# Mutating a nanobody against a CBS domain-containing protein

The target was a CBS domain-containing protein from a Nitrospinota bacterium.

Target sequence: MSDFKTLLAVGDLVTQNVVQISGNETIKAGVKKMSEQNVSSLLVVDGNGHLTGIVTERDVVYRCVAVDVDANTTSISQIMTGNPVSIAADESIFEARNTMMAKKLNHLIVVKDNKPIGVLTSQAVLGS

Starting nanobody, numbered sequentially rather than by an antibody scheme: EVQLVESGGGLVQAGGSLRLSCVASGIDISNDFLAWYRQPPGNERDWVATIRIDSTNYADSVKGRFTVSRDNAKNTLYLQMNSLEPEDTATYYCWDSDYYIWGQGTLVTVSS

In silico complex, binder last:
Amino acid sequence: MSDFKTLLAVGDLVTQNVVQISGNETIKAGVKKMSEQNVSSLLVVDGNGHLTGIVTERDVVYRCVAVDVDANTTSISQIMTGNPVSIAADESIFEARNTMMAKKLNHLIVVKDNKPIGVLTSQAVLGS
Amino acid sequence: EVQLVESGGGLVQAGGSLRLSCVASGIDISNDFLAWYRQPPGNERDWVATIRIDSTNYADSVKGRFTVSRDNAKNTLYLQMNSLEPEDTATYYCWDSDYYIWGQGTLVTVSS
Repeated sequence: MSDFKTLLAVGDLVTQNVVQISGNETIKAGVKKMSEQNVSSLLVVDGNGHLTGIVTERDVVYRCVAVDVDANTTSISQIMTGNPVSIAADESIFEARNTMMAKKLNHLIVVKDNKPIGVLTSQAVLGS
Repeated sequence: EVQLVESGGGLVQAGGSLRLSCVASGIDISNDFLAWYRQPPGNERDWVATIRIDSTNYADSVKGRFTVSRDNAKNTLYLQMNSLEPEDTATYYCWDSDYYIWGQGTLVTVSS
């Protein structure tokens, strides 16, 4: 299995904290959850727990605050990125960096067996 | 290469109408969070309108007069501006939040 061996795999650097929110919750609730859980992004799920998107602090700044959206009444799903970019847990860290640079992303959703297991941040890959 | 190019600006009398276009190249904007901003002479850049898929939002100063829309087949964002007032005089910019890119702007001048 030499072609699948890498020095570091994405799954080795994922935090085990998968912080989620329903797309139906308000932006305000999302911001409070980010603050309380000390995370910069949330995985957005539907009523069945299926991944529908990702929302970041940067999205709140540019898609809510800067454009006068009412965070108390507007849902997370209105400002999230749908069909978020993901990467498999067995991919190399170098592939993760390349994906982040190519798509100008600070976060990637890490999947294993088509299920999200966490989020990889650009900060997490700097220590490698 | 990714670019946004605005057009459709010009001189118009108060009460008139203009339609601005923003043509995207190098990216598909169909699912992006897109916005129009404007910068009046000597002032800061102000938000005007946003669109994502079919969801739109407008600044209070333009609500009812401006309509944002897009044509996915032409990869183009539009701003229909009706009942223009001298206070609408500005350079208008389109912005793509997903790629963090701005167009170069198109000048709209509304004379009294």

All structures and binding effects described here were predicted by computation, and none was measured.

## 1. F33D/Y100D

Mutant F33D/Y100D had diminished predicted binding. In the parent, the starting nanobody, F33 of CDR1 lay against target R63, while Y100 of CDR3 hydrogen-bonded to target R58 and packed against it and Y62. Aspartate might seem a natural partner for arginine, but the mutant could not be placed reliably on the target. Charge probably could not replace the broad surface of one or both rings.

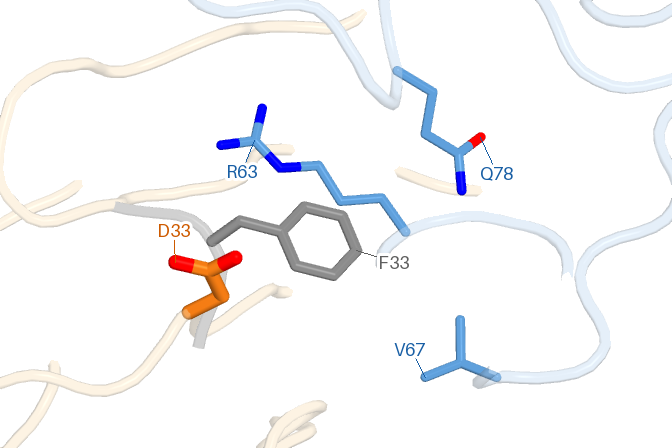
F33D near target R63, V67 and Q78, with the old side chain gray, the new one orange and target residues blue. Throughout, dashed lines are the polar contacts of just the one model drawn; the text counts only contacts that most of the models share.

## 2. T50G/S97W

In the calculations, T50G/S97W appeared to compromise binding. T50 of CDR2 had touched target V67, and S97 of CDR3 had hydrogen-bonded to target R63. Glycine removed a packing side chain, and tryptophan put a bulky ring in place of a small hydroxyl group. No convincing complex emerged, and either mutation could have been responsible.

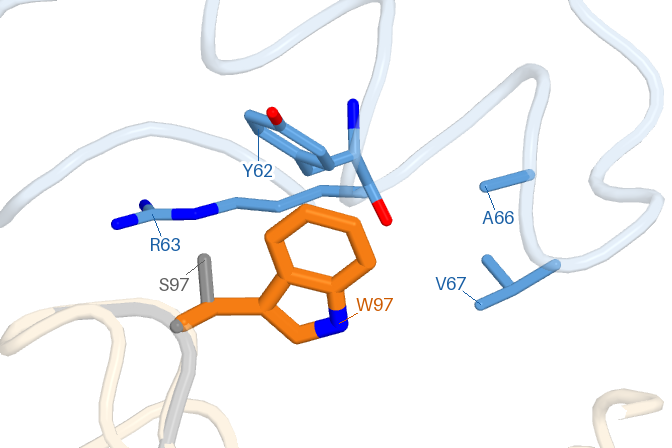
S97W overlaid on the parent's pose, near target Y62, R63 and V67.

## 3. R52I/D98E

The R52I/D98E change decreased the nanobody's predicted affinity. R52 of CDR2 had only grazed target S77, Q78, M80 and G82, whereas D98 of CDR3 formed a salt bridge with target R63. Glutamate kept the charge on a longer arm, while isoleucine discarded a charge and its hydrogen-bond donors. The binding mode became uncertain, leaving their effects unseparated.

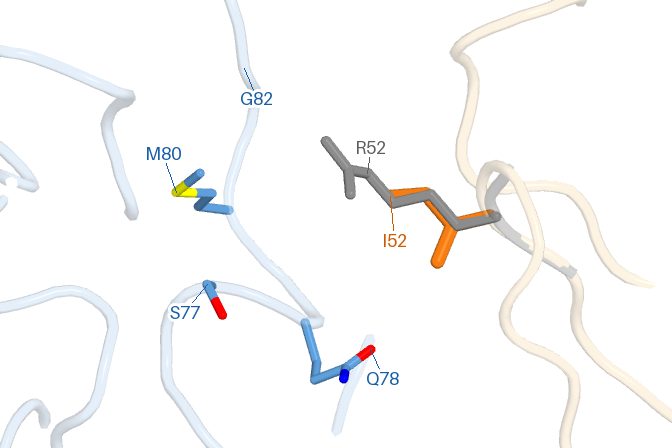
R52I overlaid on the parent's pose, near target S77, Q78, M80 and G82.

## 4. W95M/S97Y

Mutant W95M/S97Y largely preserved predicted binding. In CDR3, W95 had rested on target Y62, but methionine found no lasting contact. Y97 exchanged the serine's hydrogen bond for packing against target Y62 and R63, and binder S55 gained packing on target Q78. Gains and losses may have cancelled, and the parent was retained.

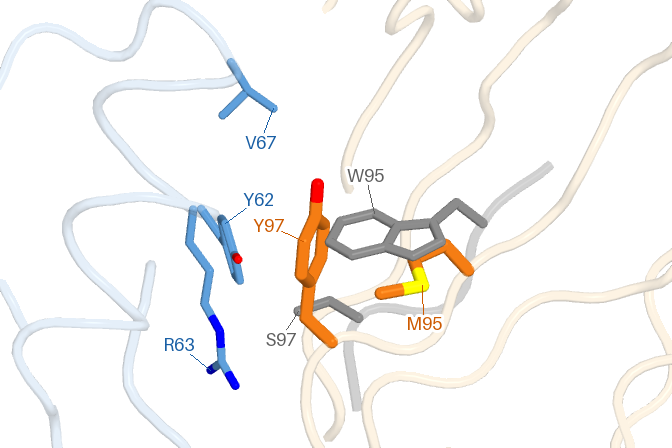
W95M/S97Y near target Y62, R63 and V67.

## 5. R52T

On its own, R52T appeared to weaken modelled binding, and no dependable pose remained. The arginine's marginal contacts around target S77 to G82 did not explain this. Its reach or its hydrogen-bond donors may have mattered more than the starting model showed.

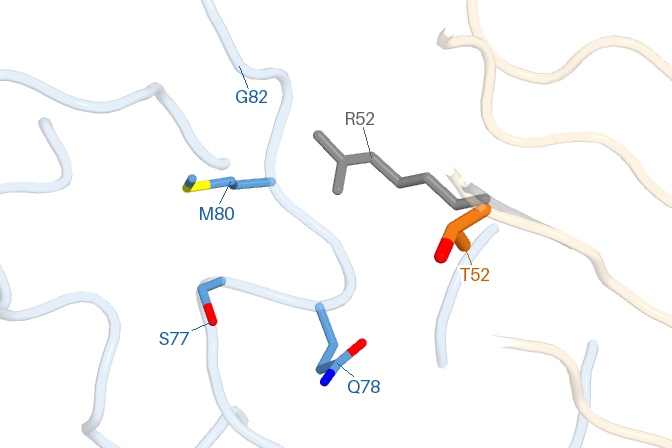
R52T overlaid on the parent's pose, near target S77, Q78, M80 and G82.

## 6. F33P/Y100D

Within the nanobody, F33P/Y100D lowered predicted affinity. The rings that had covered target R63, R58 and Y62 were again removed, and the complex was again poorly defined. Proline could also have distorted CDR1, although the recurring Y100D might alone have accounted for the loss.

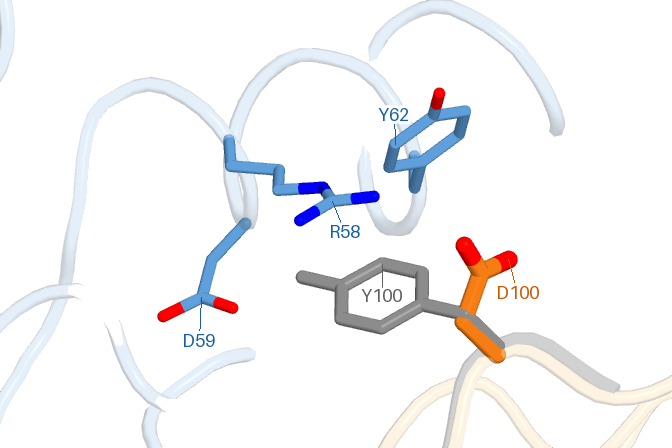
Y100D overlaid on the parent's pose, near target R58, D59 and Y62.

## 7. S97D/Y99N

Mutant S97D/Y99N showed enhanced predicted binding. Where serine had offered a hydrogen bond, D97 formed salt bridges with target R58 and R63 and packed against the latter. A short carboxylate suited these helical arginines, whose positive charge presumably outweighed repulsion from nearby target D59.

Y99 of CDR3 had barely reached target K104, and N99 made no persistent contact. Binder W95 and Y100 lost their packing on target Y62, while S55 gained packing on target Q78. The salt bridges were the likeliest source of the improvement, though this mutant did not isolate them. It became the parent.

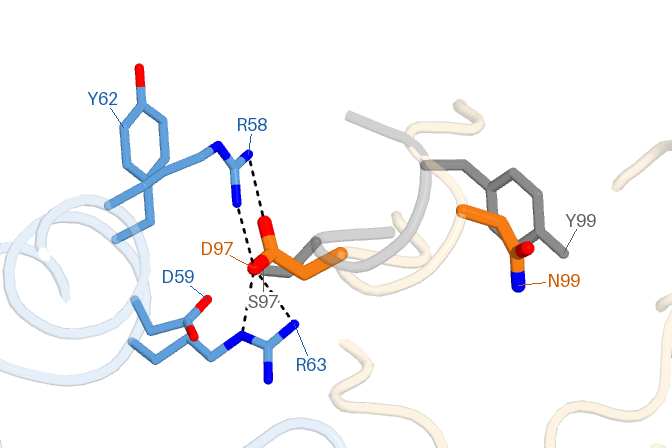
S97D/Y99N near target R58, D59, Y62 and R63.

## 8. F33Q

According to the prediction, F33Q severely compromised binding. This single mutation replaced the ring lying on target R63 with a flexible polar amide, and the nanobody no longer had a well-defined position. A flat aromatic face can cover both the aliphatic stem and the guanidinium group of arginine, which glutamine probably did poorly.

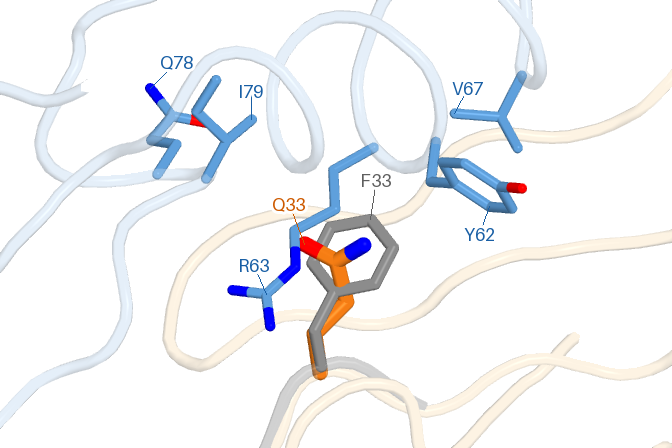
F33Q overlaid on the parent's pose, near target Y62, R63, V67, Q78 and I79.

## 9. S55I/D97T

The S55I/D97T change sharply decreased predicted affinity. Isoleucine could not reproduce the hydrogen bond from S55 of CDR2 to target Q78, and neutral threonine could not form salt bridges with target R58 and R63. No reliable arrangement was found. The lost charge was the more plausible cause, but isoleucine may have contributed.

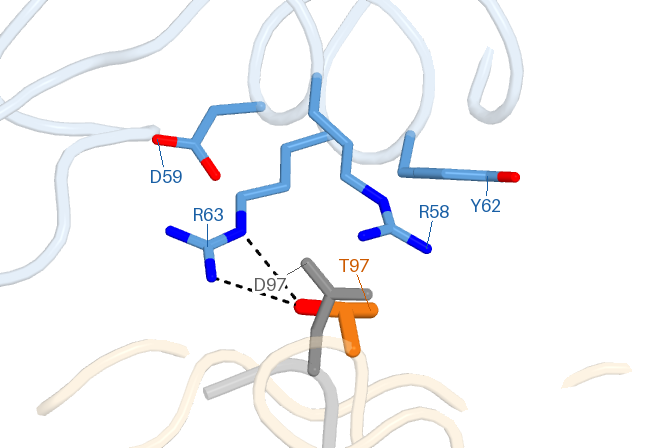
D97T near target R58, D59, Y62 and R63.

## 10. I53L/Y100F

Mutant I53L/Y100F had stronger predicted binding. Neither isoleucine nor leucine at CDR2 position 53 engaged the target consistently. Y100 had packed on target R58, and F100 kept that contact while also reaching target K104. Without its hydroxyl, the ring may have settled more readily against the hydrocarbon stems of these basic residues, although an indirect effect of L53 could not be excluded. Both mutations passed into the new parent.

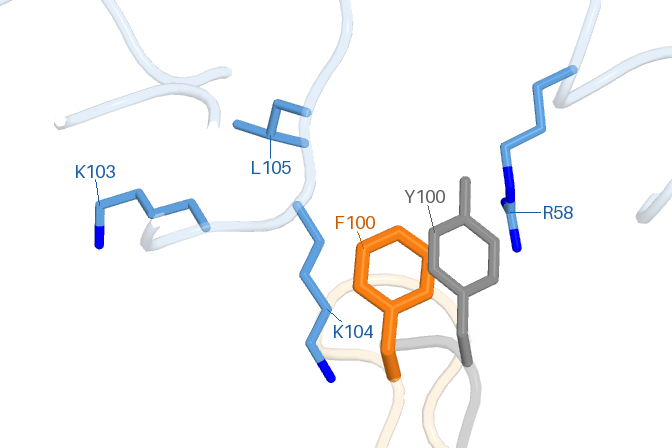
Y100F near target R58, K103, K104 and L105.

## 11. S55Y/D98E

In the models, S55Y/D98E appeared roughly neutral. Y55 still packed on target Q78 but lost the serine's hydrogen bond. E98 maintained the salt bridge with target R63 and additionally touched T81. Position 98 thus accommodated either acid, which suggested that R52I had been the more damaging partner in mutant 3. The parent was unchanged.

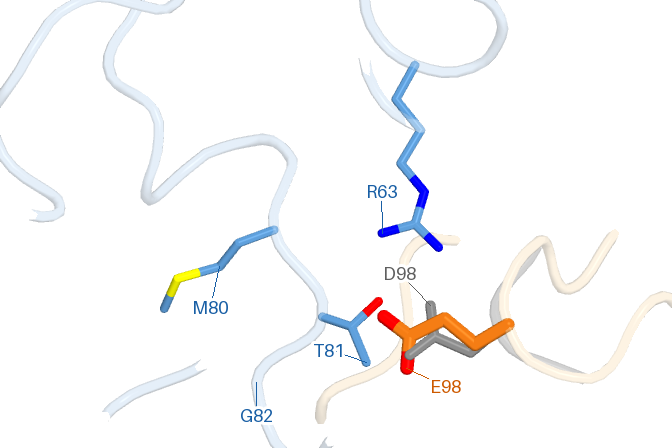
D98E near target R63, M80, T81 and G82.

## 12. D97S/F100Y

Within the binder, D97S/F100Y greatly reduced predicted affinity. These reversions removed the carboxylate bridging target R58 and R63 and restored the hydroxyl on the ring beside target R58 and K104. The pose became unreliable. The starting nanobody had docked with both residues, so their effect may have depended on the accompanying L53 and N99.

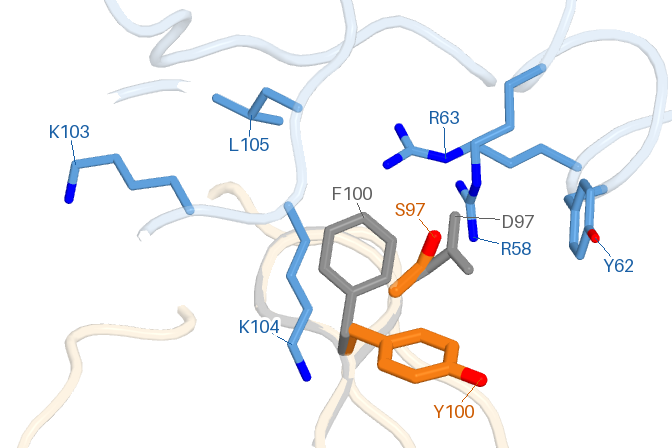
D97S/F100Y overlaid on the parent's pose, near target R58, Y62, R63 and K104.

## 13. F33W/T50H

Mutant F33W/T50H left predicted binding about the same. F33 had by now been packing on target I79 as well as R63, and W33 kept R63 while trading I79 for V67. H50 touched target V67 as threonine had. Elsewhere, binder N57 lost its packing on target V69, and binder R52 came close to the like charge of target R63. A larger aromatic residue was therefore tolerated at position 33 in this pairing, but the parent was kept.

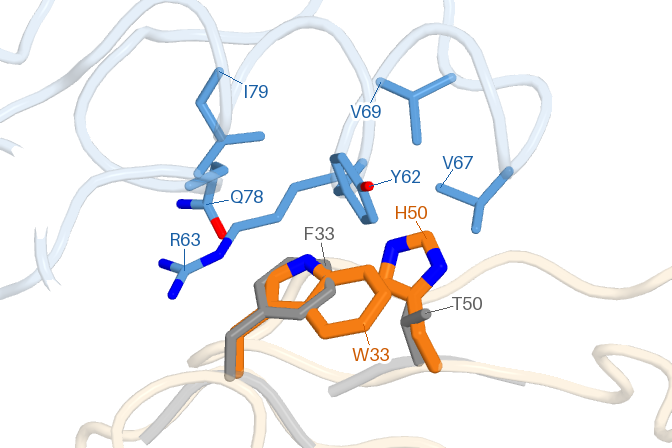
F33W/T50H near target R63, V67, V69 and I79.

## 14. F33Q/D98T

Computationally, F33Q/D98T appeared to impair binding severely. Target R63 lost both the ring of binder F33 and its salt bridge with binder D98, and no credible complex remained. Because F33Q alone had already caused a large predicted loss, this mutant said little about the need for an acid at position 98.

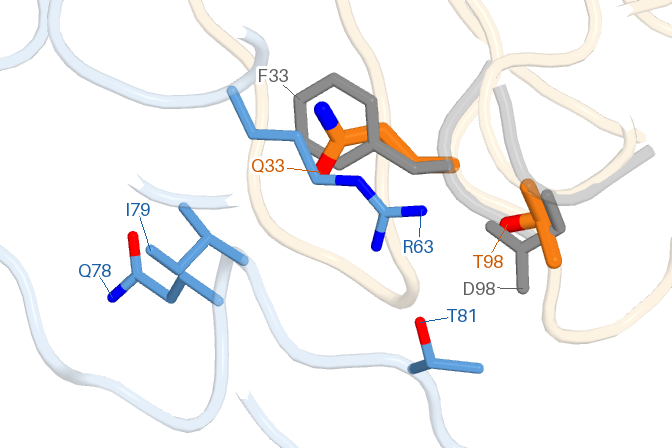
F33Q/D98T overlaid on the parent's pose, near target R63, Q78, I79 and T81.

## 15. S55F

The single change S55F increased predicted affinity. Serine had hydrogen-bonded to and packed against target Q78. Phenylalanine gave up the bond but kept the packing and extended it to target loop residues V69 and T74. Covering their nonpolar groups probably repaid the lost polar contact. Tyrosine, tested alongside D98E, had packed only on Q78, so its hydroxyl may have suited this patch less well. S55F joined the parent.

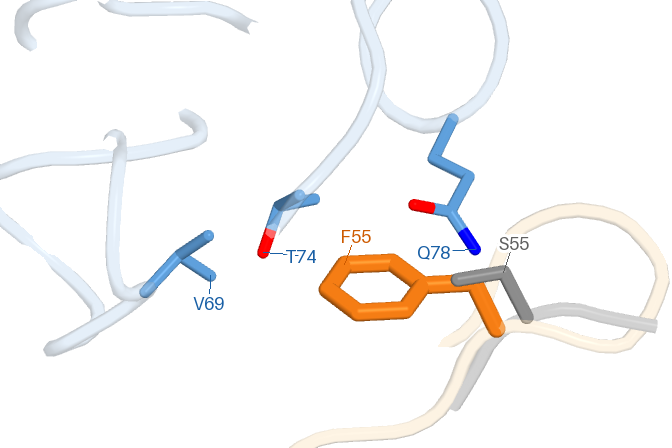
S55F near target V69, T74 and Q78.

## 16. F55S/D97S

Mutant F55S/D97S had greatly diminished predicted binding. It gave up the ring on target V69, T74 and Q78 together with the salt bridges to target R58 and R63, and it could not be docked with confidence. Its sequence differed from the well-defined mutant 10 only by D97S, which tied the loss of the pose to removal of that aspartate.

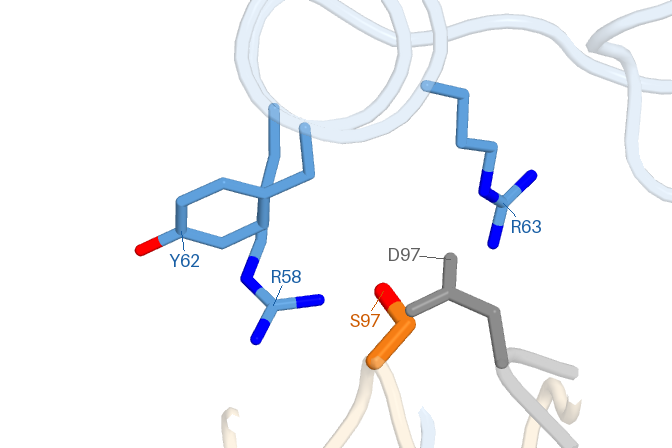
D97S near target R58, Y62 and R63.

## 17. F33I/F100L

In the prediction, F33I/F100L appeared to weaken binding markedly. The binder's rings had lain against target R63 and I79 and against R58 and K104, respectively. Both replacements were hydrophobic, yet the binding mode was unresolved. At least one of these positions probably needed the size or flatness of an aromatic ring.

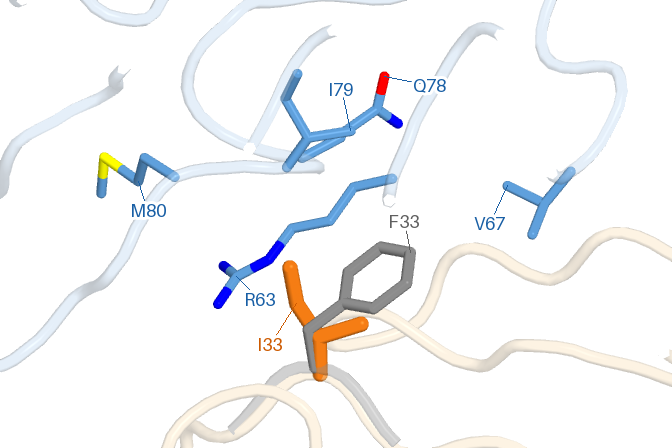
F33I overlaid on the parent's pose, near target R63, V67, Q78, I79 and M80.

## 18. R52N/F100Y

The R52N/F100Y change decreased predicted affinity. In this parent, R52 hydrogen-bonded to the backbone of target S77 and M80, whereas the shorter N52 bonded to that of Q78 and M80. Y100 retained target R58 but not K104. Binder F55 shifted from target V69 to S77, binder F33 lost target I79, and framework W47 lost target D68. The complex survived with thinner packing, which could not be assigned to either mutation alone. The parent was retained.

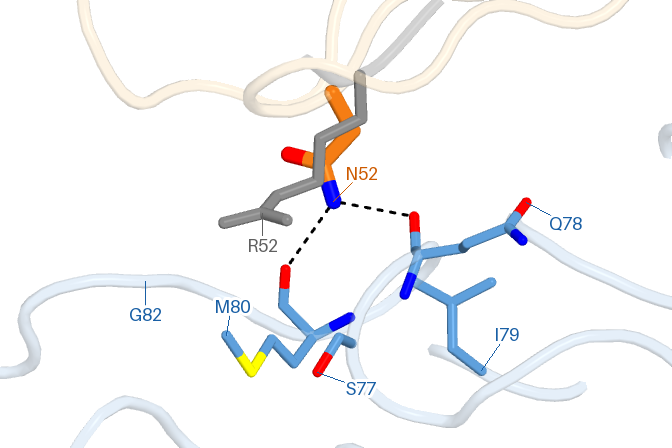
R52N near target S77, Q78, I79, M80 and G82.

## The resulting nanobody

The best design was mutant 15, carrying I53L/S55F/S97D/Y99N/Y100F. Its interface was modelled with confidence, and its predicted binding was far better than that of the starting nanobody.

Final sequence: EVQLVESGGGLVQAGGSLRLSCVASGIDISNDFLAWYRQPPGNERDWVATIRLDFTNYADSVKGRFTVSRDNAKNTLYLQMNSLEPEDTATYYCWDDDNFIWGQGTLVTVSS

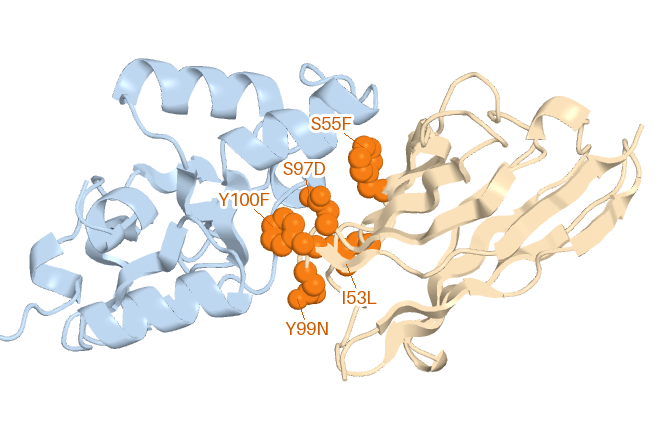
The final complex, with the target pale blue, the nanobody pale orange and side chains differing from the start shown as orange spheres.

## What the target asked of a binder

The predictions favored acids and aromatic rings working together around target R58 and R63. Binder D97 bridged both arginines, while position 98 paired with R63 as either aspartate or glutamate. Position 33 called for an aromatic face on R63, with phenylalanine or tryptophan accepted, and phenylalanine was preferred at position 100 against target R58 and K104.

In CDR2, they favored phenylalanine at position 55 over target V69, T74 and Q78, and arginine at position 52 to reach the backbone of target S77 and M80. Binder W47, T50 and N57 supported the interface along target V67 to V69, and binder N31 touched target G82. Binder L53 and N99 had no demonstrated role of their own.

The predictions argued against removing the charge of D97, shortening R52, or placing nonaromatic residues at positions 33 and 100, although the evidence at position 100 came only from paired mutations. Even beside the target's arginines, mutants that traded these rings for acids were predicted to bind less well.